Biochemist: The target is the FlgN protein from Rhabdochlamydia: MASQKNWNQLHEEIKINLQKEVYLMRELLANLHQEILDKEHSMQIMQQRQSLLERLNQARELRLVATQKLETLIDPSNKDLKLEQIMPLDDEQTTEVLSLNDQLGALTKKMNQQNIDNQSSLKQQRRLKPKSPRKKTAIATEEKNTSQ

The starting antibody Fv, numbered sequentially along each of its heavy (HC) and light (LC) chains, is: VH: EVQLQQSGPELVQPGASVKISCKTSGYTFTDHYMHWVKQSHGKSLEWIGGINPGTGYTSYKQSFKDKATLTVDKSSSTAYMELNSLTSEDSAVYYCATSNFDYWGQGTLVTVSA VL: DILLTQSPAILSVSPGERVSFSCRASQSVGFHLHWFQQRINGSPRLLIEYADVRASGIPSRFSGSGSGTDFTLTINSVESEDIADYYCQQIYSAPFTFGSGTKLEIK

Predicted structure:
């Protein structure tokens, strides 16, 4: 019977993509912070961000599709179950998935705040407009770069 | 999985130079800023600097600008730190770490003999 | 440079007790503060990132709180494997400074 293998595969799919989303959200947060620390490489930082966003959106979509399939297996008439409702209690895998989801929510809040901070900083930088990039010196950054 | 593997311990004489390597795997090297951190025996951690392998851009703590040189080899996914004009004050464990300081190498012990 | 002051230098507790580590920054670092564990002869291990987010694989007994200048790391129920040095680090601006550390001992 493929249902039990489907069930296990869907749980694993949710976990793997949550892990990717958490990782990519951390990378995005570091990338956004680097934007205000490294004024000389803003285009490269934005290009790295676009790649991270595309990969984040892909992982999110795969997770949500797997979640919807699990909801259908549990109750075909109910499509708005929360993650806690579709995972067994006391399963180590279930506990890990719920923890990852909490981490993702927390990082999303930090990301939103960083976006606000960046918009304020970029407006200030435009008023002070740095010299041409032919000066390749010394404004160094400590931002976490994107991985992949 | 992300791994940072550093070169082995170095025993060197004062005035010499040493080049420490940090070989990376499990992620896209050019998308990760790489940090270097010093830890003298019994002391806290001290950030040395970092390098963006995608752009080649480097950043240094002021006290290390004339001491350390950070480079990368993209083809081997390896970061390097060269320390020059070594003195006993440079004896320490040196770490490489990823952008968010979430992955660290195992450390490289440098001992400068008197 | 942003100075991080950790207190106390040594915490000595019994197994199962709740313990809190303090880190104070000389100026606001917003939420850009990390906590690390370093066991004897080990590399630093990221515990808490961005003040209050547990890093991947970190047990739920660890938590962080605070923002701006005052930050706290808490172990809700200390276990023997938690014997280590604990450091805070700001990543708000370069140079990315670390605190002097707090040693955790088990009575």

Structural biologist: Every structure and effect on binding here comes from computation, not experiment.

Biochemist: The first step is HC p.Tyr57Asn, in CDR-H2, where the tyrosine rests against target Asp38 and His41. Is this variant predicted to bind more strongly than the start?

Structural biologist: No, about equally, so the start remains the running best. The binder shifts, and HC Asn57 keeps target His41 while HC Thr55 loses it. The ring seems dispensable.

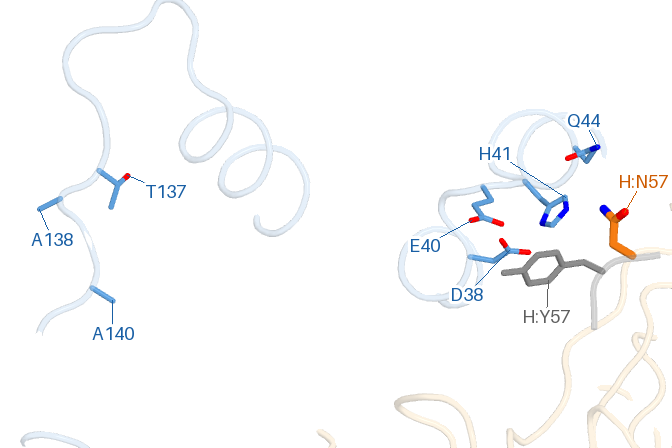
HC p.Tyr57Asn, with the old side chain gray, the new one orange, and target residues including Asp38, His41 and Gln44 blue. In every panel, a dashed line is a polar contact in that particular model; some don't hold up in repeat predictions, and the text doesn't count them.

Biochemist: Next come HC p.Tyr57Trp, HC p.Ser59Asp and LC p.Phe31Leu. The tyrosine meets target Asp38 and His41, the serine has no stable partner, and the CDR-L1 phenylalanine lies against target Lys110 and Gln113. Should I expect a boost in binding?

Structural biologist: No, expect a steep decline. No reliable complex emerges, so contacts cannot tell us which change is responsible.

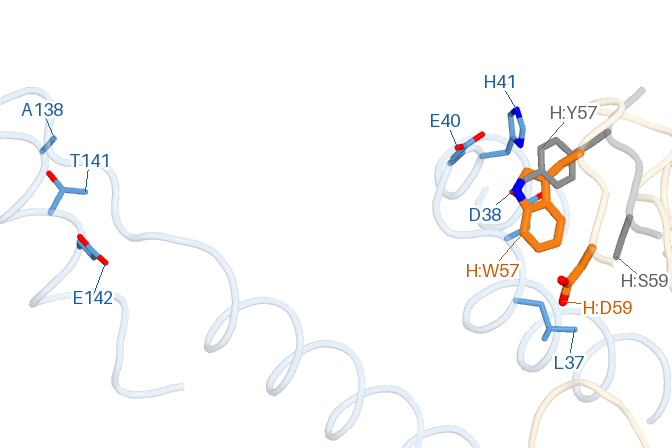
HC p.Tyr57Trp and HC p.Ser59Asp near target Leu37, Asp38 and His41.

Biochemist: LC Tyr50, in CDR-L2, contacts target Leu29 and Lys110. What is the expected affinity change for LC p.Tyr50Ile?

Structural biologist: A large decrease, and the binder cannot be placed with confidence. A short, branched side chain probably cannot span those residues as the ring does.

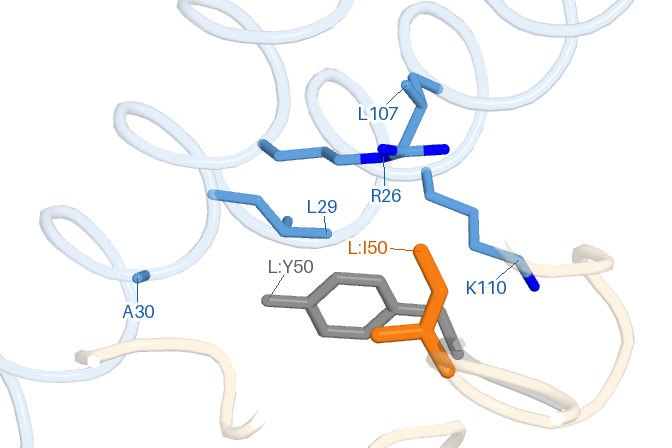
LC p.Tyr50Ile near target Leu29, Leu107 and Lys110.

Biochemist: Now take HC p.His32Tyr, LC p.His32Gln and LC p.Val53Ile. HC His32 hydrogen-bonds to target Tyr23 and touches Glu27; LC His32 hydrogen-bonds to target Gln114 and touches His33; the valine meets target Ala106 and Leu107. Is this predicted to bind more strongly than the running best?

Structural biologist: No, far more weakly. With no dependable structure, the cause stays unresolved.

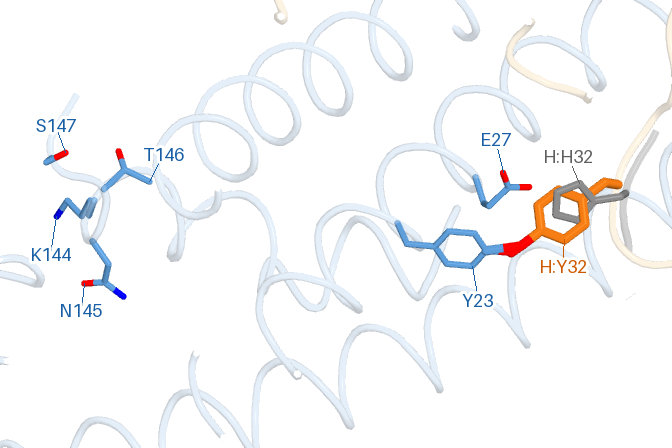
HC p.His32Tyr near target Tyr23 and Glu27.

Biochemist: Suppose HC p.Tyr57Asn joins LC p.His32Asn and LC p.Phe96Leu. The tyrosine contacts target Asp38 and His41, the histidine target His33 and Gln114, and the CDR-L3 phenylalanine target Leu37. Should I expect better binding?

Structural biologist: Yes, a boost is likely, and this becomes the running best. In a shifted pose, LC Asn32 hydrogen-bonds to both target His33 and Gln114, and LC Tyr50 gains target His33 and Leu107. HC Asn57 only grazes target Asp38, and LC Leu96 has no consistent contact. The compact amide at LC 32 may suit its polar partners, though its contribution is not isolated here.

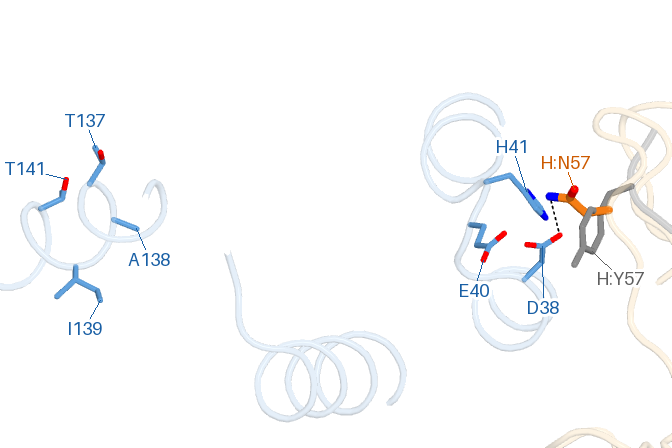
HC p.Tyr57Asn near target Asp38, Glu40 and His41.

Biochemist: LC p.Phe31Ile replaces the ring lying on target Lys110 and Gln113. What is the expected effect on affinity?

Structural biologist: A large decrease, with no trustworthy binding pose. I suspect those long side chains need a flat aromatic face to lie against.

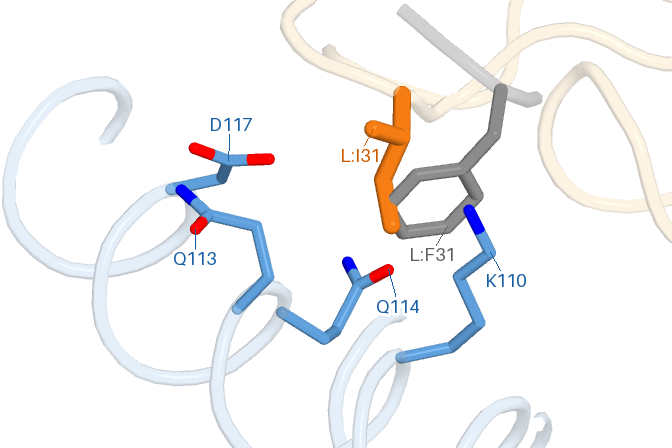
LC p.Phe31Ile near target Lys110, Gln113 and Gln114.

Biochemist: LC p.Asn32Gln lengthens the amide bridging target His33 and Gln114. Is that a stronger binder in the predictions?

Structural biologist: No, weaker. LC Gln32 bonds only to target Gln114, and LC Tyr50 loses target His33 and Leu107. The extra methylene probably spoils the fit.

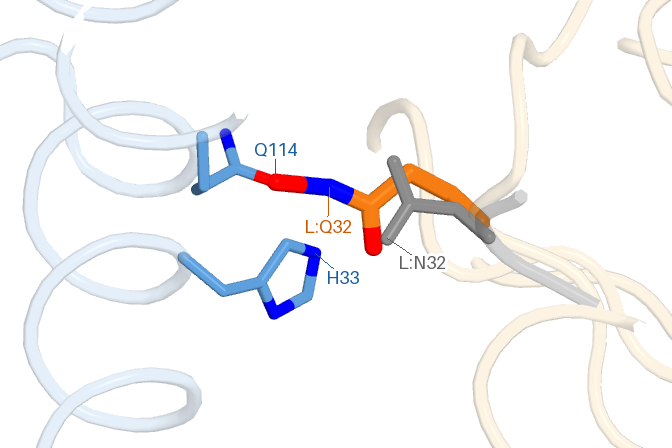
LC p.Asn32Gln with target His33 and Gln114.

Biochemist: Consider HC p.Asp31Gly, HC p.Thr55Ser, LC p.Phe31Trp and LC p.Asn32Ser. On the target, the aspartate brushes Gln48, the threonine meets Gln44, the phenylalanine covers Lys110 and Gln113, and the asparagine bridges His33 and Gln114. Should I expect these to boost binding?

Structural biologist: No, expect little change, so the running best stands. LC Trp31 adds target Lys109 to the ring's contacts, while the glycine and both serines make only faint ones. The larger ring might offset the lost hydrogen bonds.

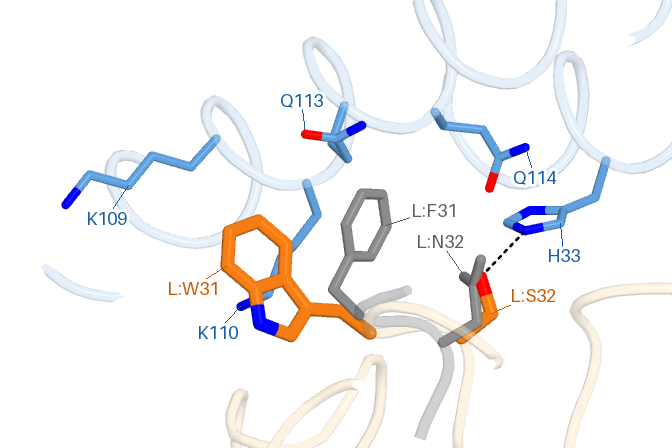
LC p.Phe31Trp and LC p.Asn32Ser with target His33, Lys109, Lys110, Gln113 and Gln114.

Biochemist: HC Asn100, in CDR-H3, skims target Arg26, Glu27 and Ala30. LC Asp52 forms a salt bridge with target Lys110, and LC Ile91 leans on target His33. What affinity change is expected from HC p.Asn100Ile, LC p.Asp52Asn and LC p.Ile91Val together?

Structural biologist: A large decrease. Removing the charge opposite target Lys110 is a plausible cause, but there is no reliable structure, and either other change could matter.

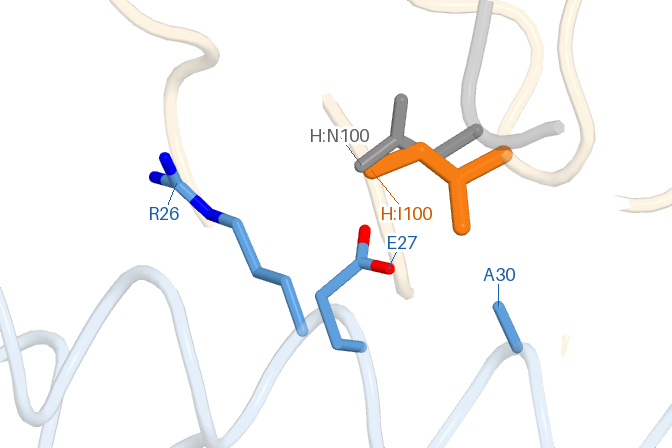
HC p.Asn100Ile with target Arg26, Glu27 and Ala30.

Biochemist: HC His32, in CDR-H1, now touches and hydrogen-bonds to target Glu27. Is HC p.His32Lys predicted to bind more strongly than the running best?

Structural biologist: Yes, more strongly, and it is carried forward. The lysine lies along target Tyr23 and Glu27, forming a salt bridge with the latter. The binder shifts, and HC Asp31 gains target Tyr23 and Arg55. Placing a positive charge opposite the glutamate probably explains the gain.

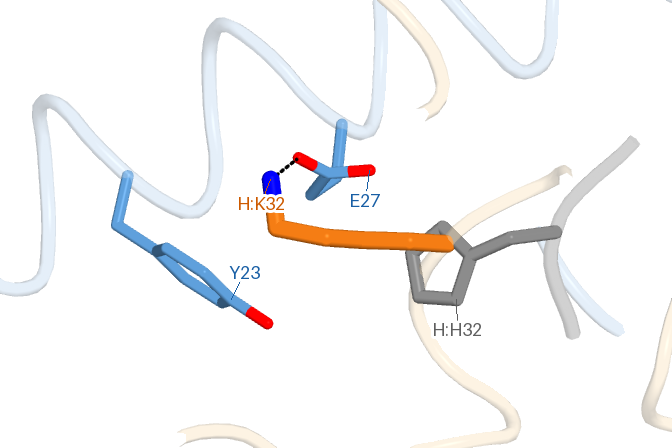
HC p.His32Lys with target Tyr23 and Glu27.

Biochemist: Next are HC p.Asn52Met and, in CDR-L3, LC p.Ile91Thr, LC p.Ala94Asp and LC p.Leu96Phe. On the target, the asparagine hydrogen-bonds to Gln34 and Gln48, the isoleucine meets His33, the alanine grazes Ile36 and Leu37, and the leucine now contacts Leu37. Should I expect a boost in binding?

Structural biologist: Yes, a boost is likely, giving a new running best. HC Met52 rests on target Gln34, LC Thr91 hydrogen-bonds to target His33, LC Asp94 meets target Leu37, and LC Phe96 covers both of those last two. HC Asn100 also gains a hydrogen bond to target Glu27, and HC Asp102 a salt bridge to target Arg26. A closer fit along this helix may be the reason, but no single change can take the credit.

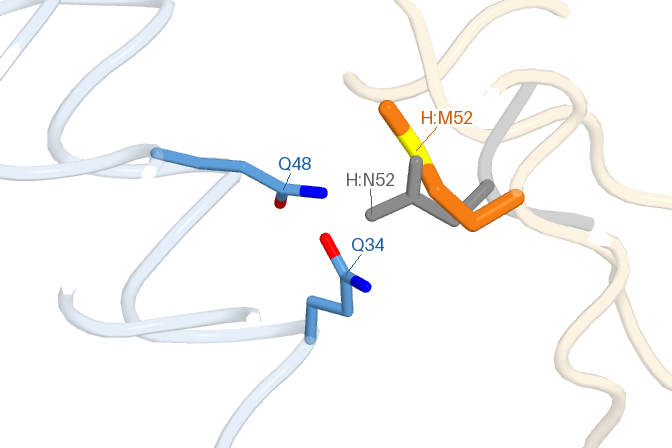
HC p.Asn52Met with target Gln34 and Gln48.

Biochemist: HC Lys32 pairs with target Glu27 and touches Tyr23, HC Asn57 now meets target His41 and hydrogen-bonds to Gln44, and LC Asp94 contacts target Leu37. What is the expected affinity change for HC p.Lys32His, HC p.Asn57Tyr and LC p.Asp94Val?

Structural biologist: A large decrease. The pose moves, leaving the histidine a hydrogen bond to target Glu27, the tyrosine only target His41, and the valine glancing contact with target Ile36 and Leu37. The lost salt bridge probably contributes, given the earlier result for lysine alone.

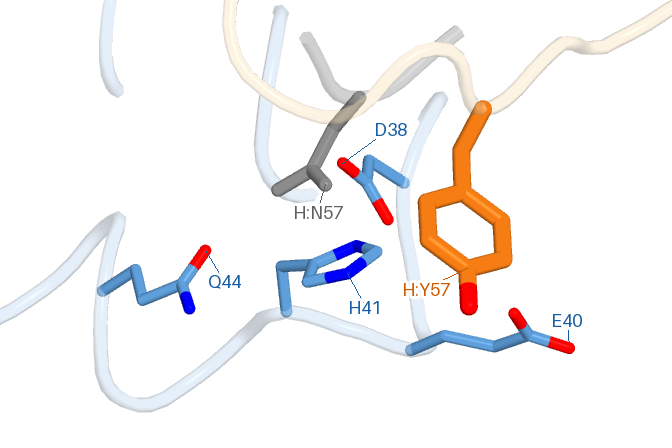
HC p.Asn57Tyr near target Asp38, His41 and Gln44.

Biochemist: LC p.Asp94Glu lengthens the acid resting on target Leu37. Is this variant predicted to be a stronger binder?

Structural biologist: No, weaker. The glutamate hardly reaches that leucine, HC Tyr33 and HC Trp47 lose it, and HC Met52 loses target Gln34. With charge unchanged, the extra length seems to disturb neighbouring packing.

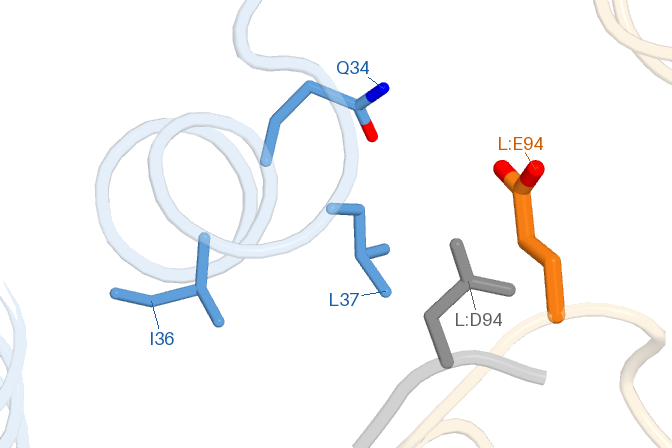
LC p.Asp94Glu with target Gln34, Ile36 and Leu37.

Biochemist: LC Asn32 still hydrogen-bonds to target His33 and Gln114. Should I expect LC p.Asn32Leu to boost binding?

Structural biologist: No, expect a decline. Leucine only brushes both partners. It is similar in size, but its side chain cannot hydrogen-bond, which likely accounts for the loss.

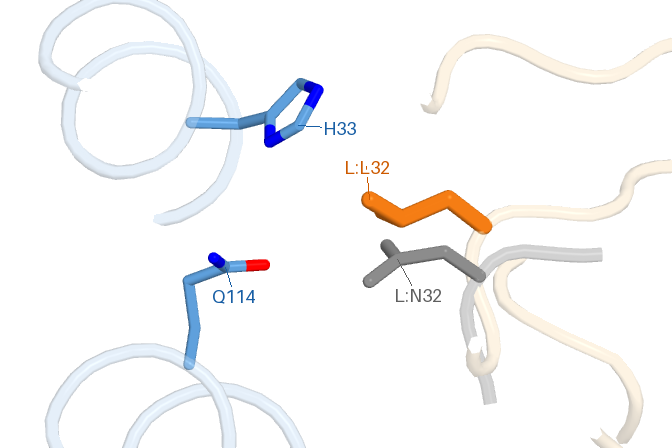
LC p.Asn32Leu with target His33 and Gln114.

Biochemist: Take HC p.Thr55Val, LC p.Phe31Leu, LC p.Ser56Gly and LC p.Phe96Tyr. The threonine skims target Gln44 and Gln48, and the serine target Gln103. LC Phe31 covers target Lys110, Gln113 and Gln114, and LC Phe96 target His33 and Leu37. How is affinity expected to change?

Structural biologist: The prediction is a large decrease. HC Val55 settles on target Gln44 and LC Gly56 stays peripheral, but LC Leu31 scarcely reaches target Lys110, and LC Tyr96 loses target His33. Losing the ring at LC 31 is my main suspect, since isoleucine there also fares badly, though the other changes may contribute.

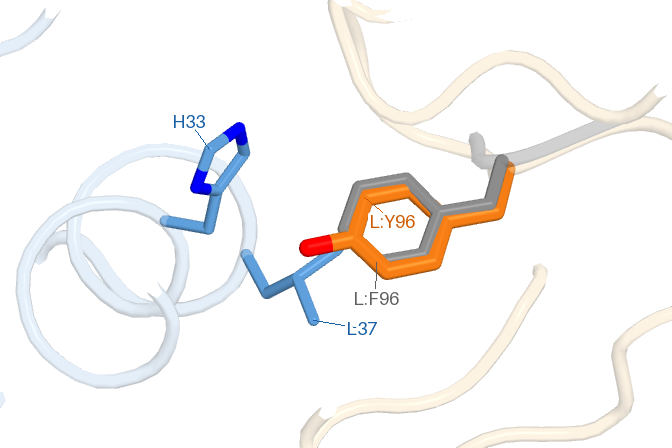
LC p.Phe96Tyr with target His33 and Leu37.

Biochemist: LC Ser93, in CDR-L3, only grazes target Ile36. Is LC p.Ser93Thr predicted to bind more strongly than the running best?

Structural biologist: No, about equally, and it is not kept. Threonine makes the same faint contact, so its added methyl apparently finds little to do.

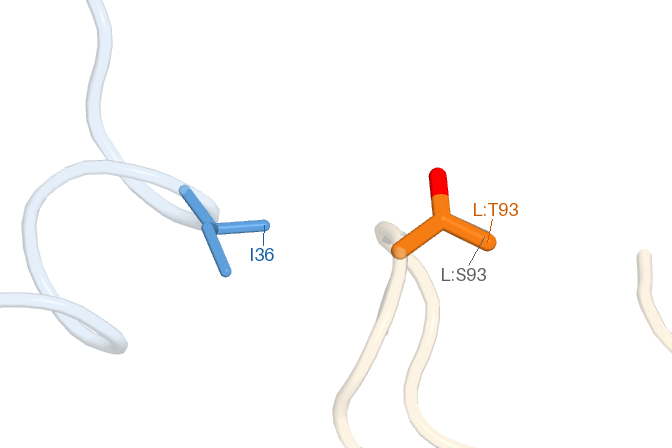
LC p.Ser93Thr with target Ile36.

Biochemist: What about HC p.Asn57Tyr, HC p.Asp102Glu, LC p.Thr91Pro and LC p.Phe96Arg? On the target, the asparagine engages His41 and Gln44, the aspartate pairs with Arg26, the threonine hydrogen-bonds to His33, and the phenylalanine covers His33 and Leu37. Should I expect better binding?

Structural biologist: No, expect a decline. In a shifted pose, HC Tyr57 meets target Asp38 and His41, while HC Glu102 touches target Arg26 without a salt bridge and sits near target Glu27. LC Pro91 bonds to target His33 through the backbone, and LC Arg96 bonds to target Gln34. Repulsion between the acids and lost packing around target Leu37 could both contribute.

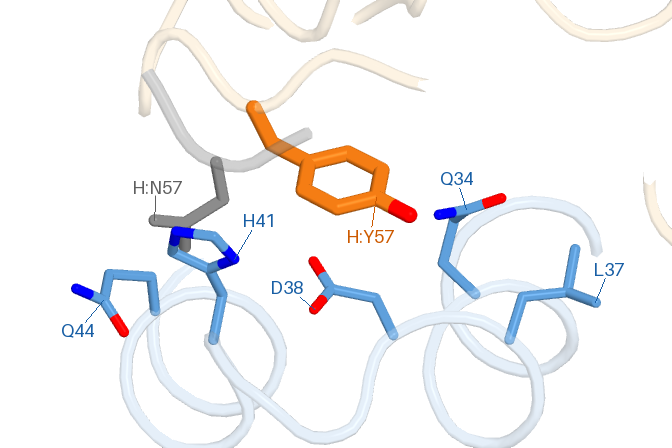
HC p.Asn57Tyr near target Leu37, Asp38, His41 and Gln44.

Biochemist: Which design is best overall?

Structural biologist: The one carrying HC p.His32Lys, HC p.Asn52Met, HC p.Tyr57Asn, LC p.His32Asn, LC p.Ile91Thr and LC p.Ala94Asp, with LC Phe96 restored. Its modelled interface is confident, and its predicted binding is far better than the start's: VH: EVQLQQSGPELVQPGASVKISCKTSGYTFTDKYMHWVKQSHGKSLEWIGGIMPGTGNTSYKQSFKDKATLTVDKSSSTAYMELNSLTSEDSAVYYCATSNFDYWGQGTLVTVSA VL: DILLTQSPAILSVSPGERVSFSCRASQSVGFNLHWFQQRINGSPRLLIEYADVRASGIPSRFSGSGSGTDFTLTINSVESEDIADYYCQQTYSDPFTFGSGTKLEIK

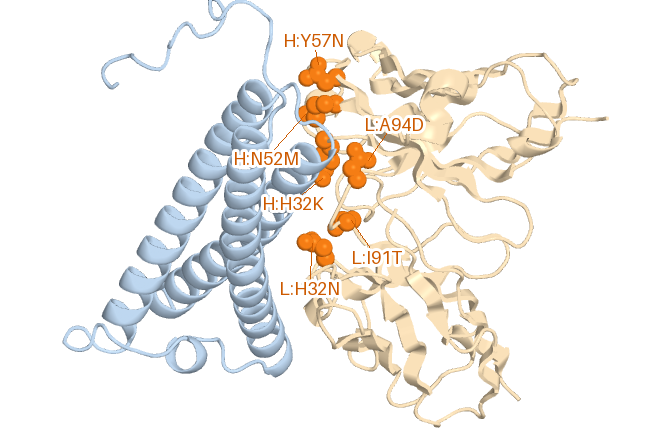
The whole final complex, with the target pale blue, the binder pale orange, and side chains that differ from the start as orange spheres.

Biochemist: So what does this target want from a binder?

Structural biologist: The predictions favor aromatic rings at LC 31 and LC 50, against target Lys110 and its helical neighbours. They favor complementary charges: HC Lys32 opposite target Glu27 has direct support, while LC Asp52 pairs with target Lys110, and LC Glu49 and HC Asp102 with target Arg26, in the modelled complex.

Target His33 appears to suit short hydrogen-bonding side chains, especially LC Asn32, which also reaches target Gln114, and possibly LC Thr91. Target Leu37 appears to suit close packing from HC Tyr33, HC Trp47, LC Asp94 and LC Phe96.

The predictions argue against aliphatic replacements for the rings at LC 31 and LC 50, glutamine or leucine at LC 32, and glutamate at LC 94. At LC 32 and LC 94, even one extra methylene lowers predicted binding, so length matters as well as chemistry.